A phenylalanine closes the chain of this target, a helix-turn-helix protein from an unclassified Bacillus, placing an aromatic ring at the tip of an otherwise largely polar tail. The binder is a nanobody, numbered sequentially along its chain. All structures are modelled, and every effect on binding comes from a calculation rather than an experiment.

Target: MGGDAVKLTLNVEKVKEYMKFKGWDERALAEEMGVSYEQVYRVFRGLRNPGNEFIAKILKTCAGADFEQLFIFDEVLPKGNDDSNINF

Starting nanobody: QVKLEESGGGSVQTGGSLRLTCAASGRTDNIYKMGWFRQAPGKEREFVSGIIWGNGRTGYADSVKGRFTISRDNAKNTVDLQMNSLKPEDTAIYYCAALVFDSSGGEFYLIIYWGQGTQVTVSS

Co-folded model of the target and the binder:
Amino acid sequence: MGGDAVKLTLNVEKVKEYMKFKGWDERALAEEMGVSYEQVYRVFRGLRNPGNEFIAKILKTCAGADFEQLFIFDEVLPKGNDDSNINF
Amino acid sequence: QVKLEESGGGSVQTGGSLRLTCAASGRTDNIYKMGWFRQAPGKEREFVSGIIWGNGRTGYADSVKGRFTISRDNAKNTVDLQMNSLKPEDTAIYYCAALVFDSSGGEFYLIIYWGQGTQVTVSS
């Protein structure tokens, strides 16, 4: 487990680009996801970190988006080597 | 937690075929990718093939393109690797891997889980 984790952040700007393509505002996104508007509001403004359920729902709702663009990958652990490749 | 179980390994002659299966169980709703790595004796573990869970996009190492095919079964939470035109150089322990999203302690991570591995031996 130790060297095999990479910290991620939701790329809200890329989610908003997908929403614009779909013609969705934040309330429409919340409805499509099946979550409250307030949850989307807080996550999008950095007032709350998304939990596992929120992430799962946004991935399902935005399945047409390029997944790697929906997240910002941070380096929180040293890269081990070529043997432990998180990018497939 | 995600648990991975490999099956389908074995011995085959050059030019033969094998099909590996990896079954995922546990918290499988947060899987981002699944795939296969391999490690031959005296060599480093290397990427073989992967599939993005949400959209089915696939990737392959150059050494296996055209010979190996990865696929998934949504209903069974399994990933298969069909290996055709096998060569002695494909001899290795093949490991299933899954990249899984996990949110702990207010932070969000991508974590890799590994299976125990299955031996593939290709004889001349």
């Amino acid at each position: 487990m130790g060297g095999d984790a990479v910290k991620l952040t939701l790329n809200v700007e890329k989610v908003k680009e997908y929403m614009k393509f779909k013609g969705w505002d934040e309330r429409a996104l919340a409805e499509e996801m099946g979550v409250s508007y307030e949850q989307v509001y807080r996550v999008f403004r950095g007032l709350r970190n998304p939990g596992n359920e929120f992430i799962a729902k946004i991935l399902k709702t935005c399945a047409g988006a390029d997944f790697e663009q929906l997240f910002i990958f941070d380096e929180v652990l040293p890269k081990g080597n070529d043997d432990s490749n998180i990018n497939f | 937690q995600v648990k991975l179980e490999e099956s389908g390994g074995g011995s085959v002659q050059t030019g033969g075929s094998l099909r590996l299966t990896c079954a995922a169980s546990g918290r499988t709703d947060n899987i981002y990718k699944m795939g296969w790595f391999r490690q031959a004796p005296g060599k480093e573990r290397e990427f073989v093939s992967g599939i993005i869970w949400g959209n089915g996009r696939t990737g392959y190492a150059d050494s296996v393109k055209g010979r190996f095919t990865i696929s998934r079964d949504n209903a069974k939470n399994t990933v298969d690797l069909q290996m055709n035109s096998l060569k002695p150089e494909d001899t290795a322990i093949y490991y299933c891997a899954a990249l899984v999203f996990d949110s702990s302690g207010g932070e969000f991570y991508l974590i890799i889980y590994w299976g125990q591995g299955t031996q593939v031996t290709v004889s001349s």

Each trial makes substitutions in the reference, the best nanobody so far. Initially this is the starting sequence, which has no reliable placement on the target.

Trial 1 is Ser103His in CDR3, where the serine has no assignable contacts. It is computed to be unfavorable. The nanobody remains unplaced, leaving no structural explanation.

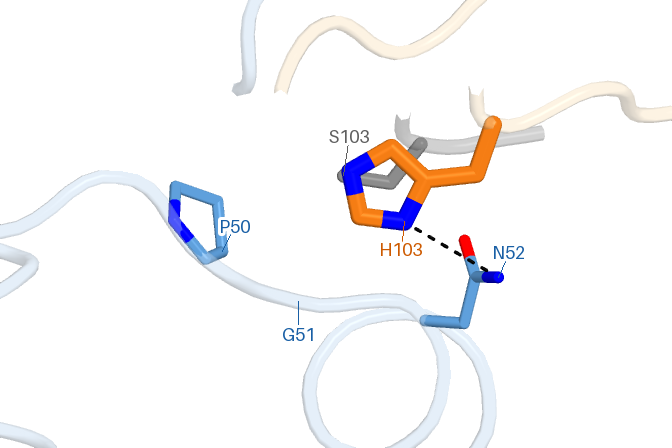
Ser103His near target Pro50, Gly51 and Asn52, with the old side chain gray, the new one orange and target residues blue. In every panel, a dashed line is a polar contact in that particular model; the discussion ignores those that don't recur across predictions.

Trial 2, Leu110Tyr, puts an aromatic ring at another CDR3 position without known partners. The computed effect is unfavorable, and again no dependable pose emerges.

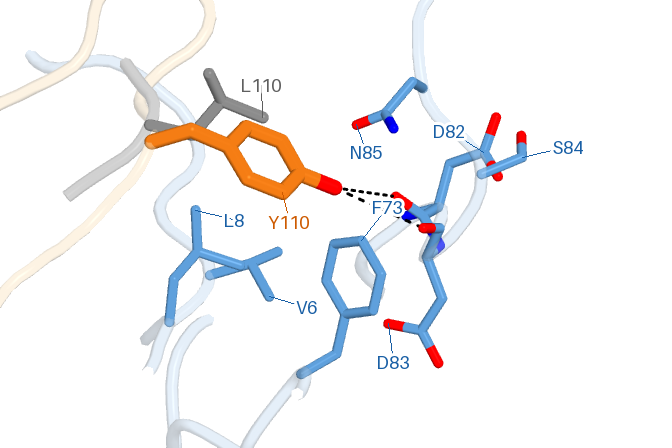
Leu110Tyr with target Val6, Leu8, Phe73 and Asp82 through Asn85.

Trial 3, Asp102Asn, removes a negative charge from the same unplaced loop. This is computed to be unfavorable too, with no trustworthy contacts to say why.

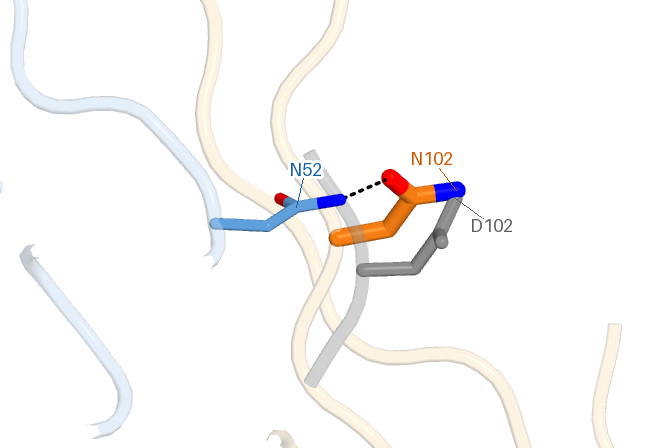
Asp102Asn beside target Asn52.

Trial 4 moves to CDR2 with Gly54Asn, replacing a glycine whose contacts are also undefined. The substitution is computed to be favorable and enters the reference. The nanobody now settles on the target, although Asn54 only grazes target Leu59 and Lys60, too little to explain the gain.

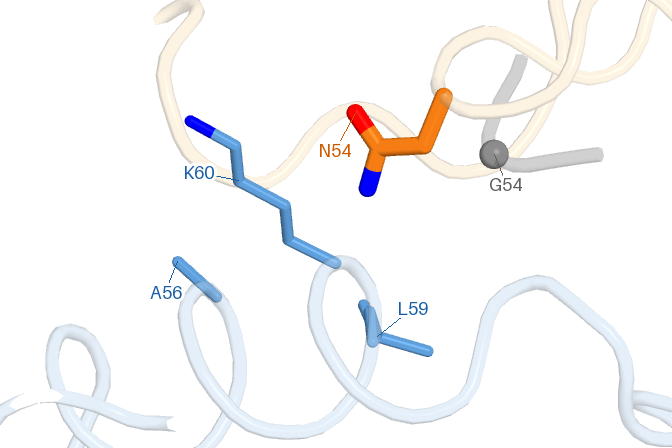
Gly54Asn near target Ala56, Leu59 and Lys60.

Trial 5 is Phe108Leu in CDR3. The phenylalanine forms a backbone hydrogen bond with target Leu8 and rests against Leu8, Thr9, Ile55 and Phe71. The change is computed to be favorable and is kept. Leucine retains all but the Thr9 contact, and the pose shifts, bringing binder Lys33, Phe37 and Leu99 onto target Phe88. The smaller hydrophobic side chain may let the whole nanobody seat better.

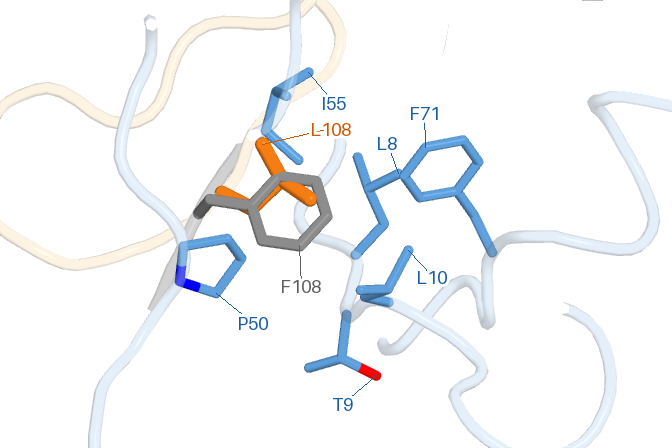
Phe108Leu among target Leu8, Thr9, Ile55 and Phe71.

Trial 6, Lys33Met, replaces a CDR1 lysine that forms a salt bridge with target Glu68, lies against Phe88 and hydrogen-bonds to its backbone. It is computed to be strongly unfavorable. Methionine touches only target Ile86, and binder Phe47 also leaves Phe88. Similar in length but uncharged, methionine can make neither polar bond, which probably accounts for the loss.

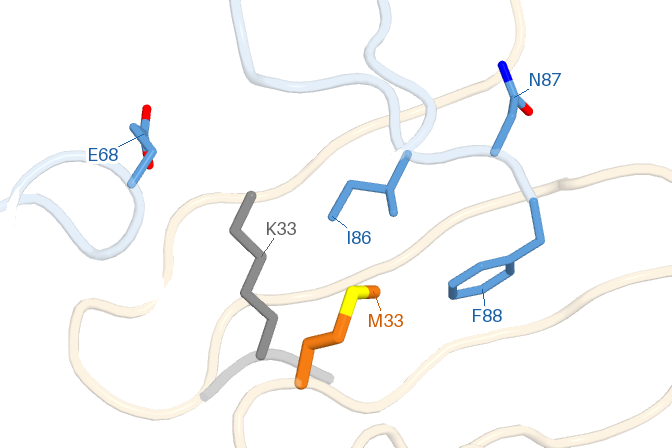
Lys33Met with target Glu68, Ile86, Asn87 and Phe88.

Trial 7 combines Phe101Tyr/Ser103Met in CDR3. The phenylalanine contacts target Leu8, Ile55, Leu59 and Phe71, while the serine touches Gly51 and hydrogen-bonds to Pro50 and Asn52. The computed result is strongly unfavorable. The model no longer finds a reliable pose. A hydroxyl added among hydrophobic residues and one removed from a polar network could each be responsible.

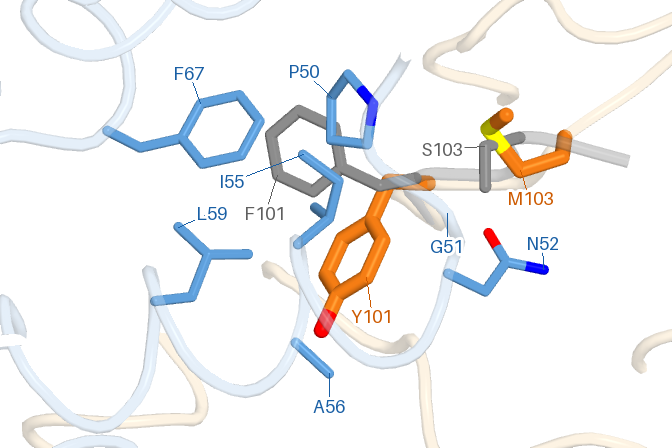
Phe101Tyr/Ser103Met with target Pro50, Gly51, Asn52, Ile55 and Leu59.

Trial 8, Phe101Tyr/Gly106Phe, alters the same phenylalanine along with a glycine whose backbone hydrogen-bonds to target Asn49. Together they are computed to be unfavorable. Phe106 keeps that bond, but Tyr101 lies against target Ile55, Ala56 and Leu59, having lost Leu8 and Phe71. Its hydroxyl may fit this nonpolar pocket poorly, though losing glycine's flexibility could also matter.

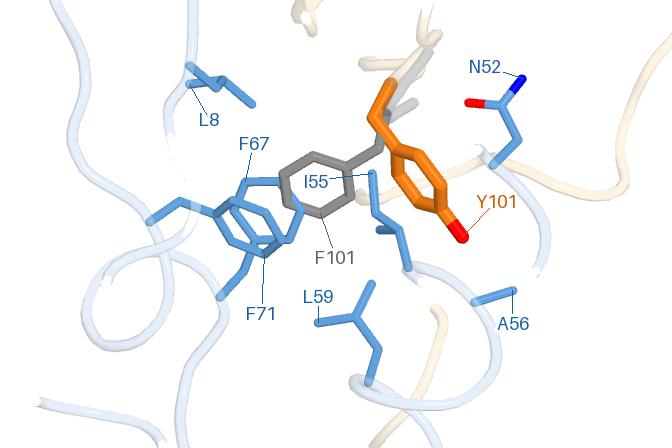
Phe101Tyr among target Leu8, Ile55, Ala56, Leu59 and Phe71.

Trial 9, Ser103Thr, adds a methyl group to the serine that bonds with target Pro50 and Asn52. It is computed to be neutral, so serine stays. Threonine gives up the Pro50 bond but holds on to Gly51 and Asn52, suggesting that either small hydroxyl-bearing residue serves here.

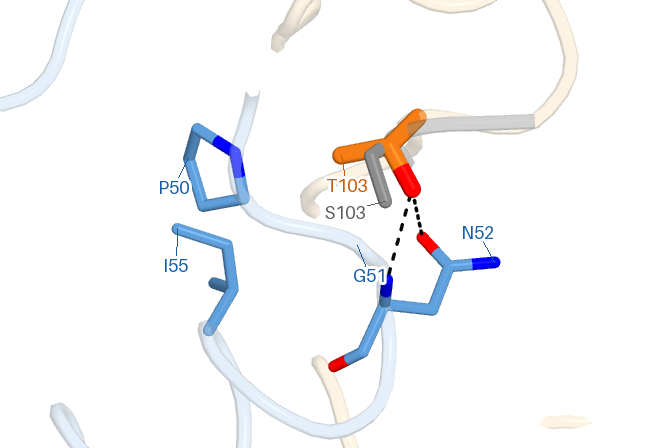
Ser103Thr beside target Pro50, Gly51 and Asn52.

Trial 10 is Tyr109Trp/Ile112Leu in CDR3. The tyrosine touches target Met1 and Lys7, and the isoleucine rests on Asp4, bonding backbone to backbone. The pair is computed to be favorable, and both are carried forward. Trp109 spans target Ala5, Val6 and Lys7, Leu112 preserves the Asp4 contacts, and binder Ser104 gains a hydrogen bond to target Asn52. The larger ring may cover the strand better, but its contribution is not isolated.

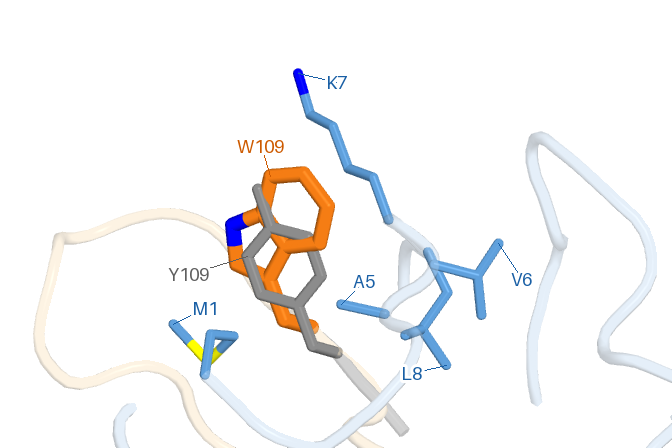
Tyr109Trp with target Met1, Ala5, Val6 and Lys7.

Trial 11, Leu112Tyr, replaces the new leucine lying along target Asp4. The computed effect is negligible, and leucine remains. Tyrosine makes the same contacts, as might be expected where the hydrogen bond uses only backbone atoms.

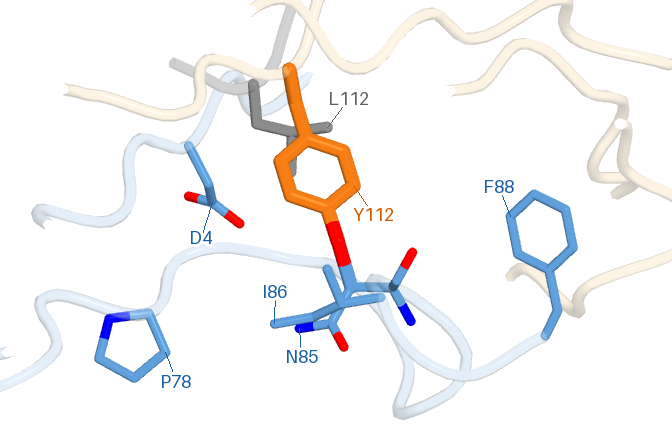
Leu112Tyr near target Asp4, Pro78 and Phe88.

Trial 12, Tyr32Asn/Ile111Leu, changes a CDR1 tyrosine resting on target Phe67 and a CDR3 isoleucine that skims Asp4 and Ala5. This is computed to be unfavorable. Asn32 still reaches Phe67 and Leu111 meets Ala5, while binder Asn55 loses a hydrogen bond to the backbone of target Ala63. An amide may partner Phe67 less well than a ring, though either substitution could be responsible.

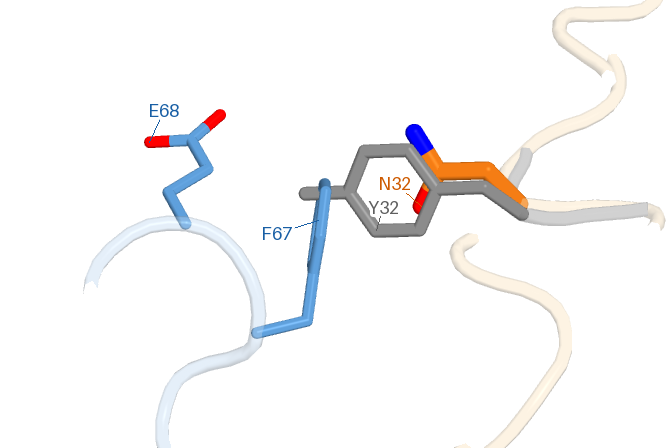
Tyr32Asn beside target Phe67 and Glu68.

Trial 13, Phe101Met/Leu108Tyr, changes two residues that share target Leu8, Ile55 and Phe71. The combination is computed to be strongly unfavorable. The pose becomes unreliable, perhaps because this hydrophobic patch needs a ring at binder position 101 and less bulk at 108. The two effects cannot be separated here.

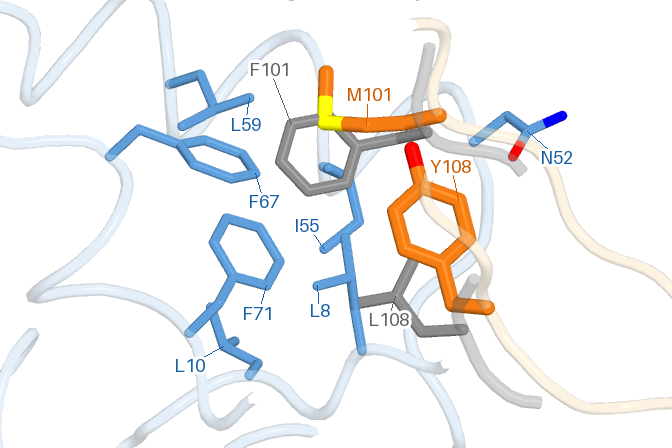
Phe101Met/Leu108Tyr among target Leu8, Ile55, Leu59 and Phe71.

Trial 14, Gly35Val/Ala98Lys, enlarges two residues, in CDR1 and CDR3, that just brush target Phe88. The calculation finds it unfavorable. Neither new side chain holds a lasting target contact, and binder Phe47 loses Phe88. The added bulk may disturb the surface that receives the terminal ring.

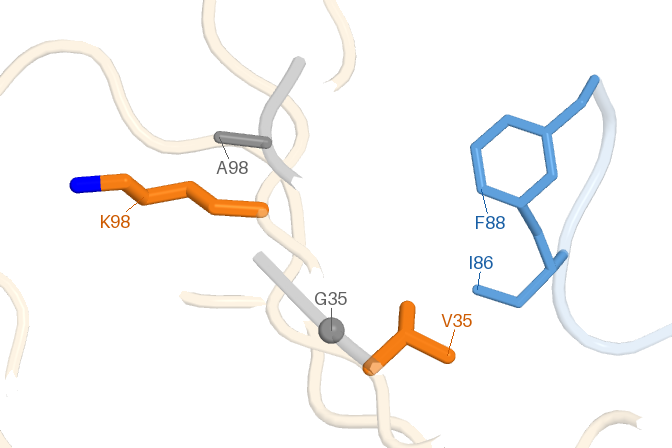
Gly35Val/Ala98Lys near target Ile86 and Phe88.

Trial 15 is Asn30Leu/Ile52Thr. The CDR1 asparagine touches target Asn52 and Ala56 and hydrogen-bonds to the Asn52 backbone, whereas the CDR2 isoleucine has no consistent partner. The pair is computed to be favorable and joins the reference. Leu30 trades the hydrogen bond for added contact with target Ile55, and binder Asp29 now reaches Ala56. Leucine plausibly suits this nonpolar helix face, although Thr52, still off the target, could help indirectly.

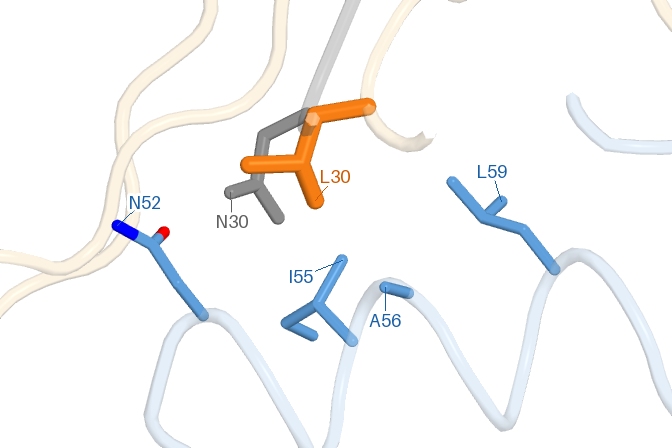
Asn30Leu against target Asn52, Ile55, Ala56 and Leu59.

Trial 16, Phe101Gly, removes the ring that contacts target Leu8, Ile55, Leu59 and Phe71. On its own, this is computed to be strongly unfavorable. Glycine loses all four partners and only skirts target Asn52, presumably leaving the pocket unfilled.

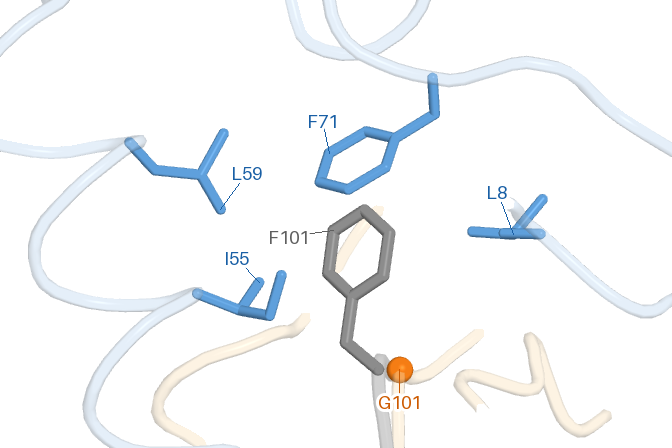
Phe101Gly with target Leu8, Ile55, Leu59 and Phe71.

Trial 17, Gly50Lys, replaces a CDR2 glycine in marginal contact with target Phe88. It is computed to make little difference and is not kept. Lysine does lie against Phe88, but the cost of confining a long, charged side chain may offset that contact.

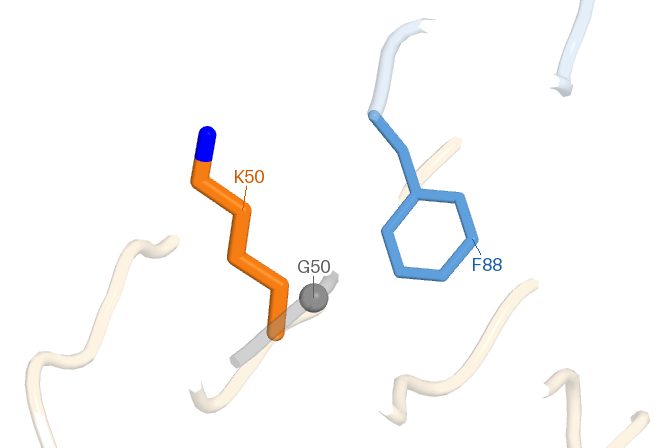
Gly50Lys beside target Phe88.

Trial 18, Ile111Val, shortens the side chain that skims target Asp4 and Ala5. The computed effect is neutral, and isoleucine stays. Valine is just as loosely engaged, so the missing carbon probably contributes little.

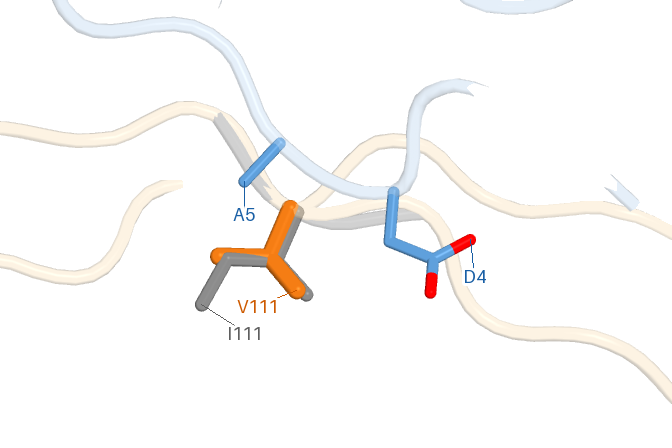
Ile111Val near target Asp4 and Ala5.

The best design overall is the reference from trial 15, carrying Asn30Leu/Ile52Thr/Gly54Asn/Phe108Leu/Tyr109Trp/Ile112Leu. It has a confidently modelled interface and is predicted to bind far better than the starting nanobody.

Final nanobody: QVKLEESGGGSVQTGGSLRLTCAASGRTDLIYKMGWFRQAPGKEREFVSGITWNNGRTGYADSVKGRFTISRDNAKNTVDLQMNSLKPEDTAIYYCAALVFDSSGGELWLILYWGQGTQVTVSS

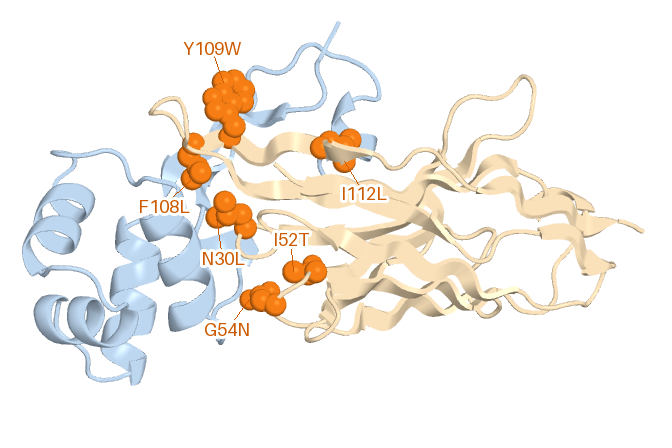
The final complex, with the target pale blue, the binder pale orange and side chains that differ from the start as orange spheres.

The predictions favor a binder that fills the target's hydrophobic patch of Leu8, Ile55, Leu59 and Phe71, with phenylalanine at binder position 101 and leucine at 108. Binder Leu30 extends this coverage along the helix. CDR3 pairs with the target's N-terminal strand through backbone bonds from Leu108, Leu110 and Leu112, with Trp109 lying across it. Binder position 103 suits serine or threonine for bonding to target Asn52, while 111 and 112 tolerate some variation.

The predictions also favor lysine at binder position 33, linking target Glu68 to the backbone of Phe88, whose ring rests among binder Phe37, Phe47, Ala97 and Leu99. In the final model, binder Tyr32 and Asn54 contact target Phe67, and Asn54 bonds to the backbones of target Ala63 and Ala65. The clearest things to avoid are removing the ring of Phe101 and replacing the charge of Lys33. Paired substitutions also caution against tyrosine at 101 or 108, methionine at 101 or 103, loss of the ring at 32, and extra bulk at 35 and 98.